Biochemist: Which surface of the target, shikimate kinase from Chitinophaga, does this minibinder cover?

The target sequence is MKLFLLGFMGAGKSYWGKQLAIHWNLPYFDLDEVIVEREGMSVADIFNQKGEDYFRKAEGKVLRELAADNDSFLISCGGGTPCFSDTMDFMNEAGTTIWLNPSLEVMVERLQRKQYKRPLIQDLGTEELMSFTEKKLAERQPFYEQSQIIISEDEITLETFDKLINNA

The starting binder is MKALEKLKAYIKSANLTSDEYSDAMFFYNEAKAAYESGELSEERLERLYEVIAEFFNLLLKARQ

Here is the predicted structure of the unmutated complex.
């Protein structure tokens, strides 16, 4: 199996990527971690010192190398990864793309449910945050929609993935 | 330190993924544009910084 896990930040790519790799006995790669290792620089340092164009070129190169060098894998991609170059077309040709698409409302609720006794700010600042998030998601959605498997359920289990992969 | 400078310093110092870094810079630019156009007061910009920083802190905790 050659799997690419896609989705917006907070969609659960890291959590489910690790769980699925164990469940299906696949080599697991976090694309950001591999880039950091090969560049010898943190994500922040790459962006600050070399720029986003450099990062996206390195991202595309590392992704293709991982896919070429491994007979099986699960790769957790960055949320922007599908949006650059021909990367989405590459992933769809090289393996199976899975888009984790929980609702933004559920993502925010899950993040907020870890509130301490003091309530989080729930005013106009939250409204602007949601508006900015929706705008960024809308920019990326046309790329995510090209995924072979789309998971939009708010409650996901290992069985959810088993059913979809067995039926694909 | 003004809210925009606090936010930029946060983005550069936090252990953000590539997504989180890119999206945080997007939020920074949107907030800056809204402030410079007069759509956001300095007070509201400070509140927005606090909400953005807390949101990314929750993302960091969720993936640990």
């Amino acid at each position: 199996m050659k799997l690419f896990l896609l989705g917006f930040m907070g969609a659960g790519k890291s959590y489910w990527g690790k769980q699925l790799a164990i469940h299906w006995n696949l080599p697991y790669f976090d694309l950001d971690e591999v880039i950091v290792e090969r560049e010898g620089m943190s994500v922040a340092d790459i962006f600050n010192q070399k720029g986003e164009d450099y990062f996206r070129k390195a991202e595309g190169k590392v992704l293709r190398e991982l896919a070429a060098d491994n007979d099986s894998f699960l790769i957790s991609c960055g949320g922007g990864t599908p949006c650059f170059s021909d990367t989405m077309d590459f992933m769809n040709e090289a393996g199976t793309t899975i888009w984790l698409n929980p609702s933004l409302e559920v993502m925010v609720e899950r993040l907020q449910r870890k509130q301490y006794k003091r309530p989080l700010i729930q005013d106009l600042g939250t409204e602007e945050l949601m508006s900015f998030t929706e705008k960024k998601l809308a920019e990326r959605q046309p790329f995510y929609e090209q995924s072979q498997i789309i998971i939009s359920e708010d409650e996901i289990t290992l069985e959810t993935f088993d059913k979809l992969i067995n039926n694909a | 330190m003004k809210a925009l400078e606090k936010l930029k310093a946060y983005i550069k110092s936090a252990n953000l993924t590539s997504d989180e870094y890119s999206d945080a810079m997007f939020f920074y630019n949107e907030a800056k544009a809204a402030y410079e156009s007069g759509e956001l007061s300095e007070e509201r910009l400070e509140r927005l910084y606090e909400v953005i920083a807390e949101f990314f802190n929750l993302l960091l905790k969720a993936r640990q």

Structural biologist: Binder helices 2 and 3 cover a hydrophobic patch around target M9, L111, L129 and F132, bordered by charged residues. The start of helix 2 also reaches target D32, F47 and the glycine loop around G79. All structures and outcomes here are computed predictions, not measurements. Each round is compared with the baseline, the best design so far.

Biochemist: We begin with D23F+R44E+F55L. Binder D23 touches target M9 and R140, R44 pairs with target E128, and binder F55 contacts target M9, L111 and L129. True or false: these mutations would boost affinity.

Structural biologist: False; predicted affinity goes down. The binder shifts, with F23 against target M9, L129 and F132, and L55 against target L111 and Q112. The salt bridges at 23 and 44 disappear, which may contribute, but the effects can't be separated.

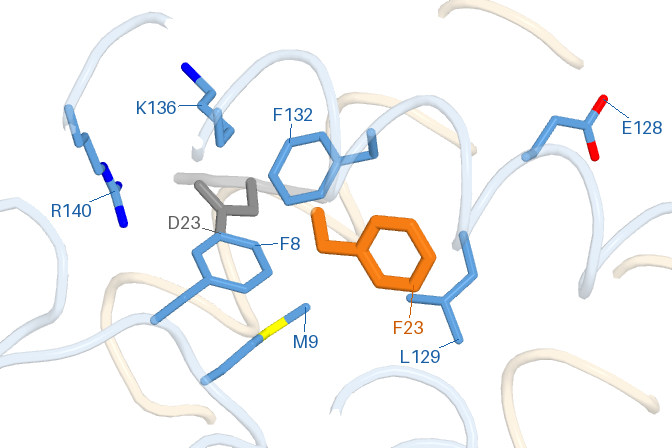
D23F near target M9, L129, F132 and R140, with the old side chain gray, the new one orange and target residues blue. In every panel, a dashed line is a polar contact in that particular model; some don't hold up in repeat predictions, and the text doesn't count them.

Biochemist: Binder F27 rests against target M9, L129, F132 and T133. What does F27E do to affinity?

Structural biologist: It lowers predicted affinity sharply, and the binder can't be placed reliably. Burying a carboxylate in this hydrophobic patch is probably costly.

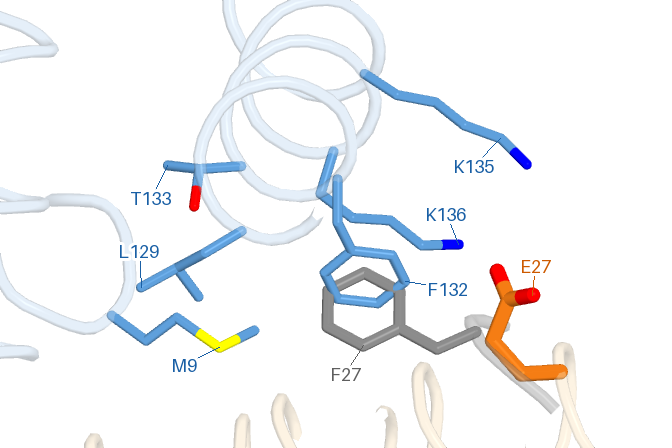
F27E with target M9, L129, F132 and T133.

Biochemist: Binder D23 lies on target M9 and forms a salt bridge with target R140. Does the D23N variant bind more tightly than the baseline?

Structural biologist: Yes, much more tightly by prediction, so D23N is carried forward. N23 contacts target F8 and M9 and hydrogen-bonds to R140. Binder D19 switches its salt bridge from target K13 to R140 and bonds to the M9 backbone. A neutral amide may suit this partly hydrophobic spot while freeing the arginine for D19.

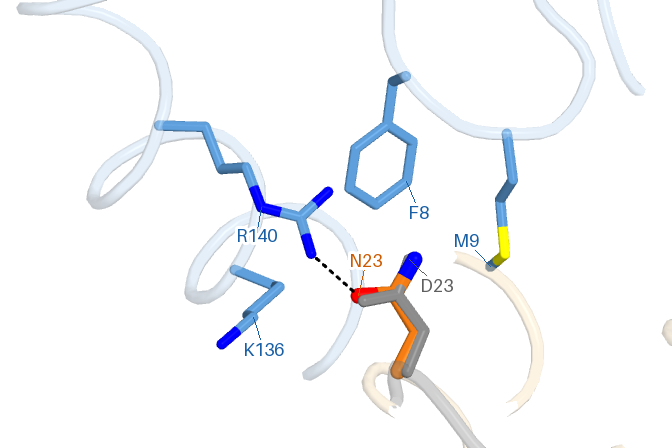
D23N with target F8, M9 and R140.

Biochemist: Binder F27 sits on the hydrophobic patch, R44 pairs with target E128, and V51 meets target D123, G125 and L129. How's binding affected by F27Q+R44S+V51F?

Structural biologist: Very negatively, in the prediction. Q27 only grazes the target, S44 has no stable partner, and F51 lies against target Q115, Q122, G125 and T126. Losing the ring at 27 is a plausible cause, given F27E, though it isn't isolated here.

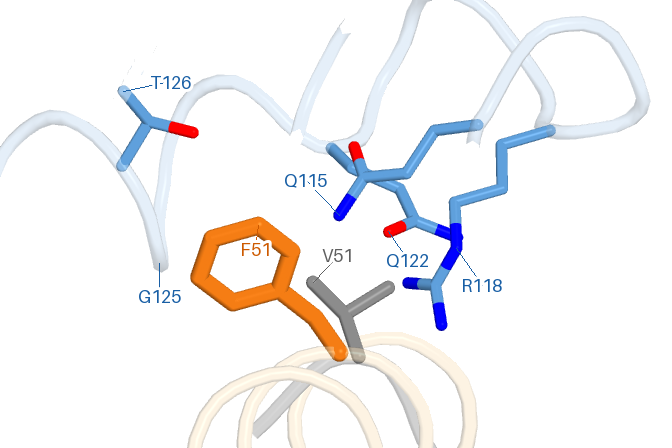
V51F with target Q115, Q122, G125 and T126, the old binder laid onto the new pose.

Biochemist: If V51H were adopted at that same spot by target D123, G125 and L129, would it be worth keeping?

Structural biologist: No, predicted binding declines. H51 hydrogen-bonds to the backbone of target L124 but loses L129, suggesting that valine's compact hydrophobic contact is worth more.

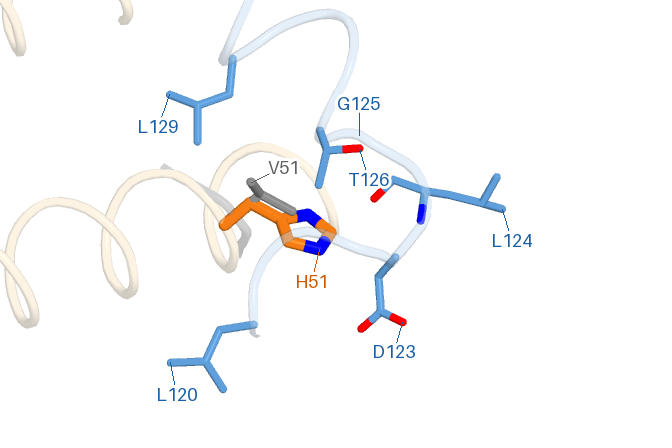
V51H with target D123, L124, G125 and L129.

Biochemist: Binder E54 touches target L120 near D123, F56 contacts target M9, and A62 brushes target L111 and Q115. True or false: E54P+F56Y+A62V would boost affinity.

Structural biologist: False; computed affinity falls steeply, with no dependable binding arrangement. Proline could disrupt helix 3, although the other mutations may contribute.

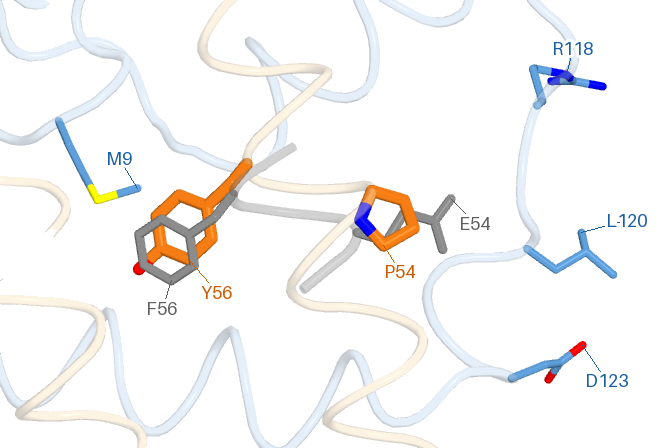
F56Y and E54P with target M9, L120 and D123.

Biochemist: Binder D19 engages target M9, G79 and R140, L40 leans on target E128, and I52 skims target L129. What does D19E+L40K+I52V do to affinity?

Structural biologist: It lowers modelled affinity greatly. Yet E19 forms salt bridges with target K13 and R140, K40 pairs with target E128, and V52 still skims L129. Binder N23 loses its bond to R140, which may matter, but the contacts don't readily explain so large a drop.

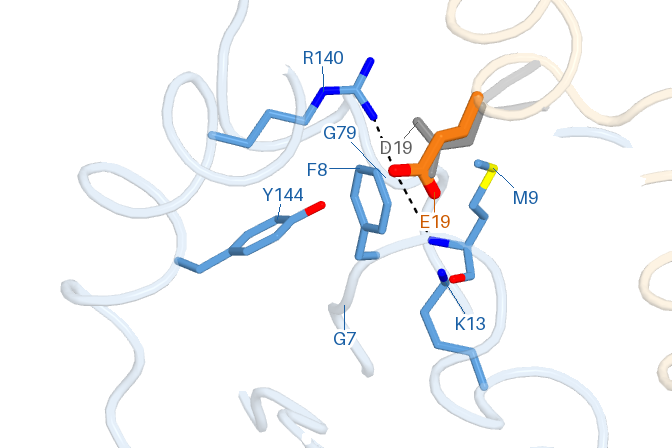
D19E with target M9, K13, G79 and R140.

Biochemist: T17, in a binder loop, lightly touches target D32 and V43. Does T17R bind more tightly than the baseline?

Structural biologist: No, about as tightly by prediction, so T17 stays. R17 forms salt bridges with target D30 and D32, but the cost of ordering and desolvating arginine may cancel the benefit.

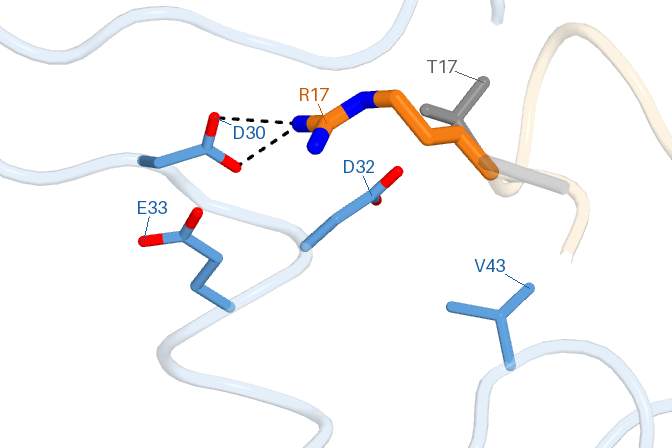
T17R with target D30, D32 and V43.

Biochemist: Binder A34, on helix 2, has no consistent target contact. How's binding affected by A34L?

Structural biologist: Positively, in the prediction, and A34L joins the baseline. L34 reaches target F132, as binder A31 now does too. The larger side chain probably extends the hydrophobic cover over that ring.

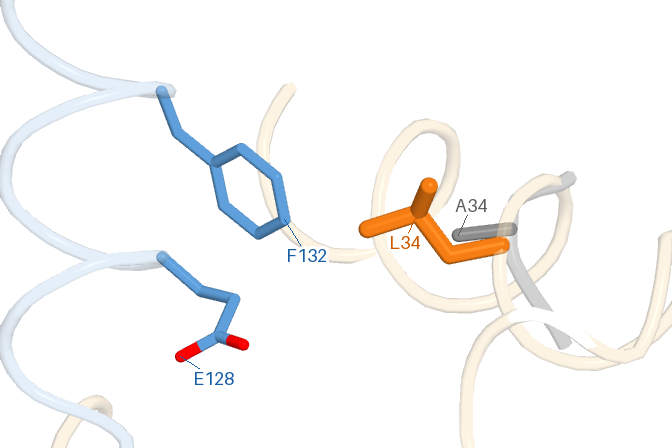
A34L with target E128 and F132.

Biochemist: Binder E20 touches target M9, N23 meets target F8, M9 and R140, and E30 contacts target F132 and K135. Would E20I+N23Y+E30V be worth keeping?

Structural biologist: No, predicted binding declines severely, and the binder's position becomes uncertain. Tyrosine may crowd position 23, and valine cannot replace the salt bridge to target K135, but neither explanation is isolated.

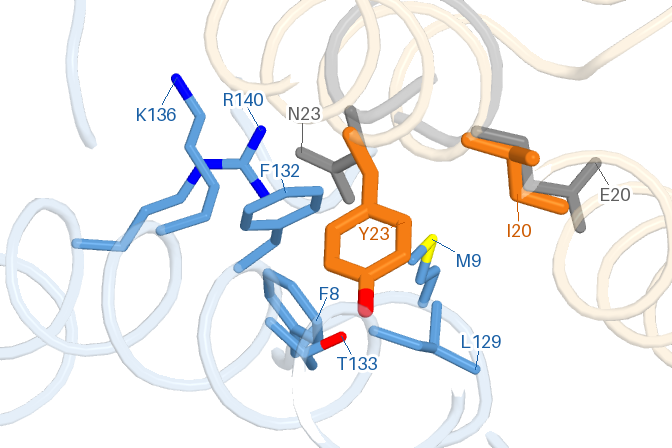
N23Y and E20I with target F8, M9 and R140, the variant laid onto the earlier design's pose.

Biochemist: Binder S18 hydrogen-bonds to target D32 through both backbone and side chain, beside target F47 and F55. True or false: S18K would boost affinity.

Structural biologist: False; expected affinity goes down. K18 keeps the aromatic contacts and reaches target E59, but the D32 bonds vanish, and binder D19 and E20 leave target M9. Small serine probably seats the start of helix 2 better.

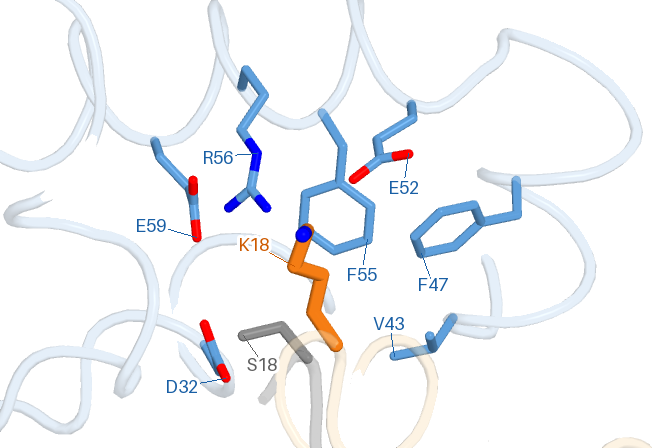
S18K with target D32, F47, F55 and E59.

Biochemist: Binder D19 bonds to the target's M9 backbone and pairs with its R140. What does D19L do to affinity?

Structural biologist: It lowers predicted affinity substantially. L19 fits against target F8, M9 and G79 but makes neither polar interaction, and binder N23 also loses R140. The carboxylate appears to organize this network.

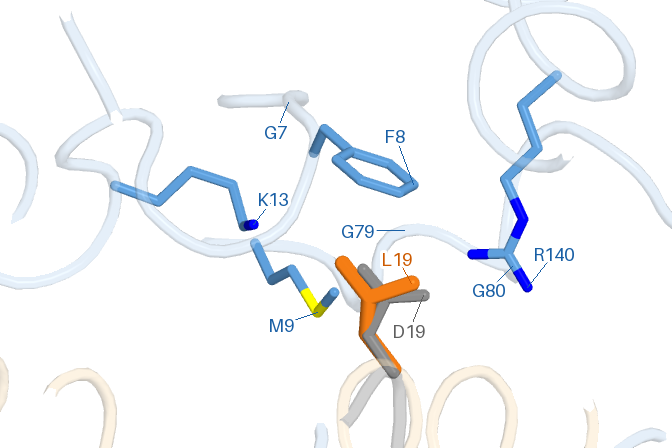
D19L with target F8, M9, G79 and R140.

Biochemist: Binder L16 grazes target V43, D19 holds that network, and V51 contacts target G125 and L129. Does L16V+D19T+V51Q bind more tightly than the baseline?

Structural biologist: No, far less tightly, as modelled. T19 bonds to the target's G79 backbone but lacks the salt bridge, while V16 and Q51 make only glancing contacts. Binder N23 again loses target R140, consistent with a need for aspartate at 19, though the other mutations may share the blame.

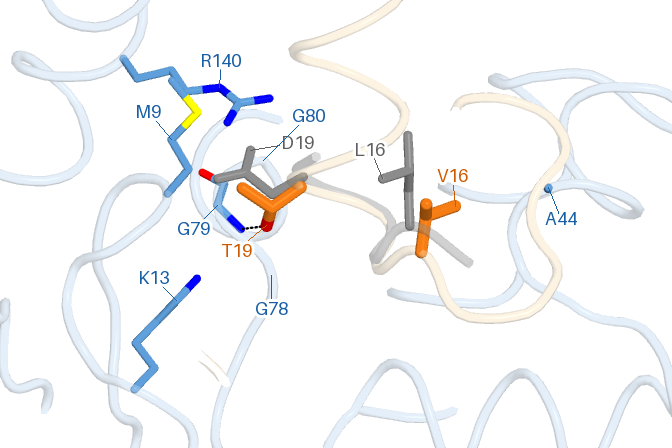
D19T and L16V with target M9, A44, G79 and R140.

Biochemist: Binder K2 and L60 have no stable target partners, while F27 lies against target M9, L129, F132 and T133. How's binding affected by K2T+F27Y+L60I?

Structural biologist: Positively, by prediction, and all three enter the baseline. Y27 retains the ring's contacts and adds a hydrogen bond to target T133. That is a plausible source of the gain, since T2 and I60 remain off the interface, but no variant separates them.

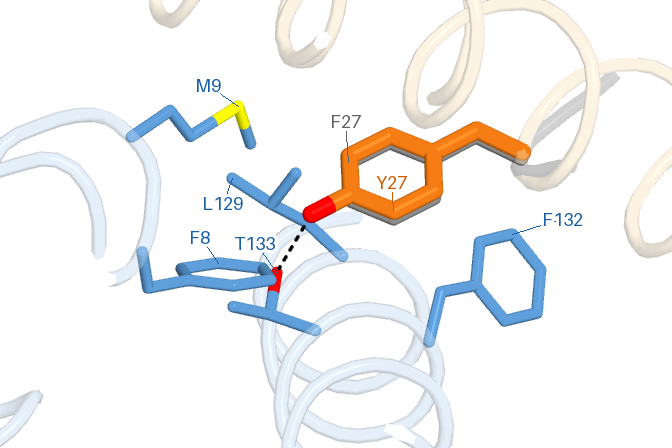
F27Y with target M9, L129, F132 and T133.

Biochemist: Binder Y21 contacts target A44 and F47 and bonds to N48. Binder E30 pairs with target K135, and L40 touches target E128. Would Y21A+E30D+L40Q be worth keeping?

Structural biologist: No, computed binding declines sharply. A21 retains only target F47, whereas D30 keeps its salt bridge and Q40 hydrogen-bonds to target E128. The missing tyrosine is a likely but unproven cause.

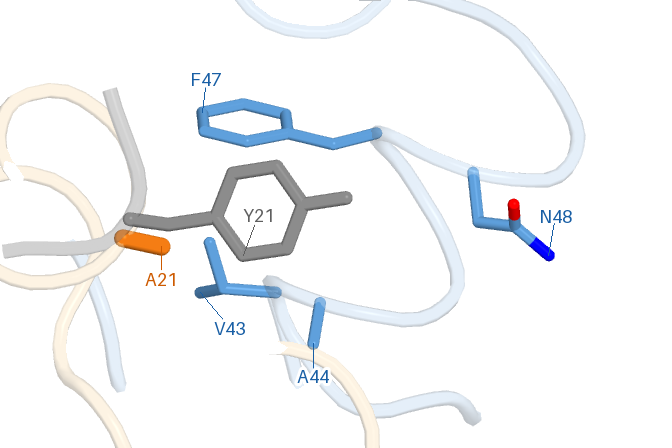
Y21A with target A44, F47 and N48.

Biochemist: Binder S22 just brushes target F47, E52, R56 and R140, while Y28 and A53 make no lasting contact. True or false: S22E+Y28Q+A53V would boost affinity.

Structural biologist: False; predicted affinity stays about level, and the baseline stands. E22 pairs with target R56 and R140, perhaps offset by repulsion from target E52. Q28 and V53 remain unengaged.

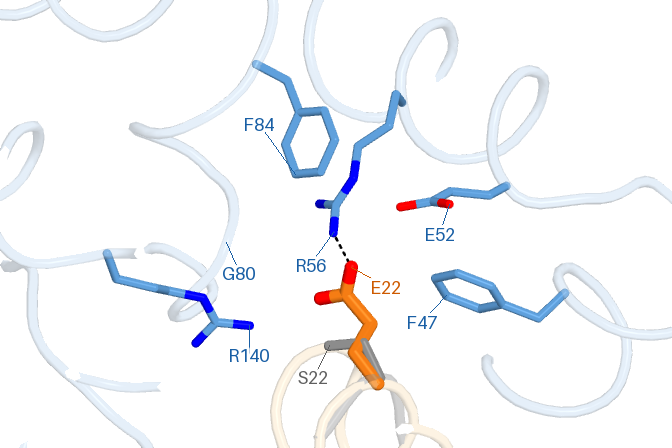
S22E with target F47, E52, R56 and R140.

Biochemist: Binder R44 now forms salt bridges with target E127 and E128. What does R44M do to affinity?

Structural biologist: Nothing meaningful; modelled affinity holds steady, and R44 stays. M44 has no persistent contact, so those bridges probably contribute little overall.

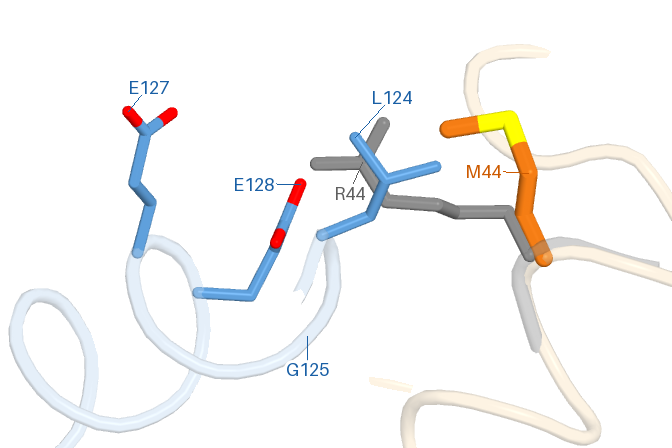
R44M with target E127 and E128.

Biochemist: Binder R47 pairs with target D123 and touches L124. Binder E54 now lacks a stable partner, and L59 contacts target M9 and L111. Does R47K+E54D+L59I bind more tightly than the baseline?

Structural biologist: No, about as tightly by prediction, so it isn't adopted. K47 keeps only target L124, D54 remains unengaged, and I59 meets target M9 and G10. These conservative swaps seem to preserve enough packing.

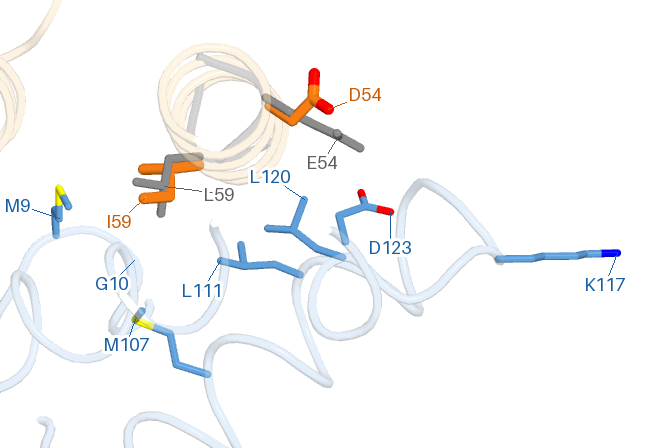
L59I and E54D with target M9, G10, L111 and D123.

Biochemist: Which design comes out best overall?

Structural biologist: The one carrying K2T+D23N+F27Y+A34L+L60I, predicted to bind far better than the start, with a confidently modelled interface.

Its sequence is MTALEKLKAYIKSANLTSDEYSNAMFYYNEAKALYESGELSEERLERLYEVIAEFFNLLIKARQ

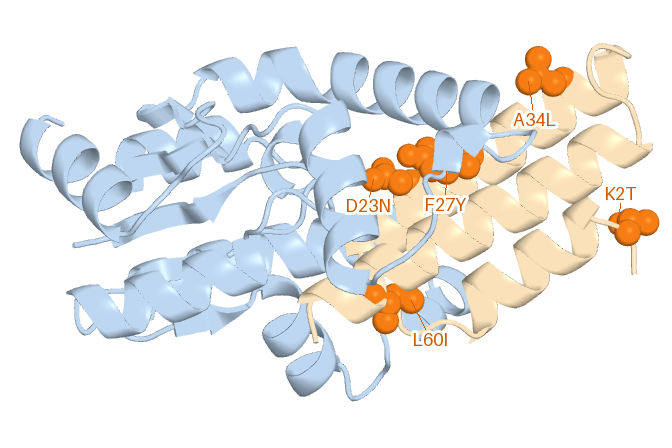
The whole final complex, with the target pale blue, the binder pale orange and side chains that differ from the start as orange spheres.

Biochemist: So what does this target want from a binder?

Structural biologist: The predictions favor hydrophobic cover over target M9, L129 and F132: an aromatic ring at binder position 27, tyrosine in the best design, with leucine at 34 and compact valine at 51. Binder F26, F55, F56 and L59 complete that surface, though none is varied alone.

They also favor short, well-placed polar groups: binder S18 against target D32, and binder D19 with neutral N23 around target M9 and R140. Binder Y21 probably helps by covering target A44 and F47 and bonding to N48.

They argue against an acid at 27, lysine at 18, histidine at 51 and replacing aspartate at 19. Bulky rings at 23 and proline in helix 3 also fare poorly, though only seen in combinations. Salt bridges from binder positions 17, 22, 44 and 47 come and go with little change in predicted affinity.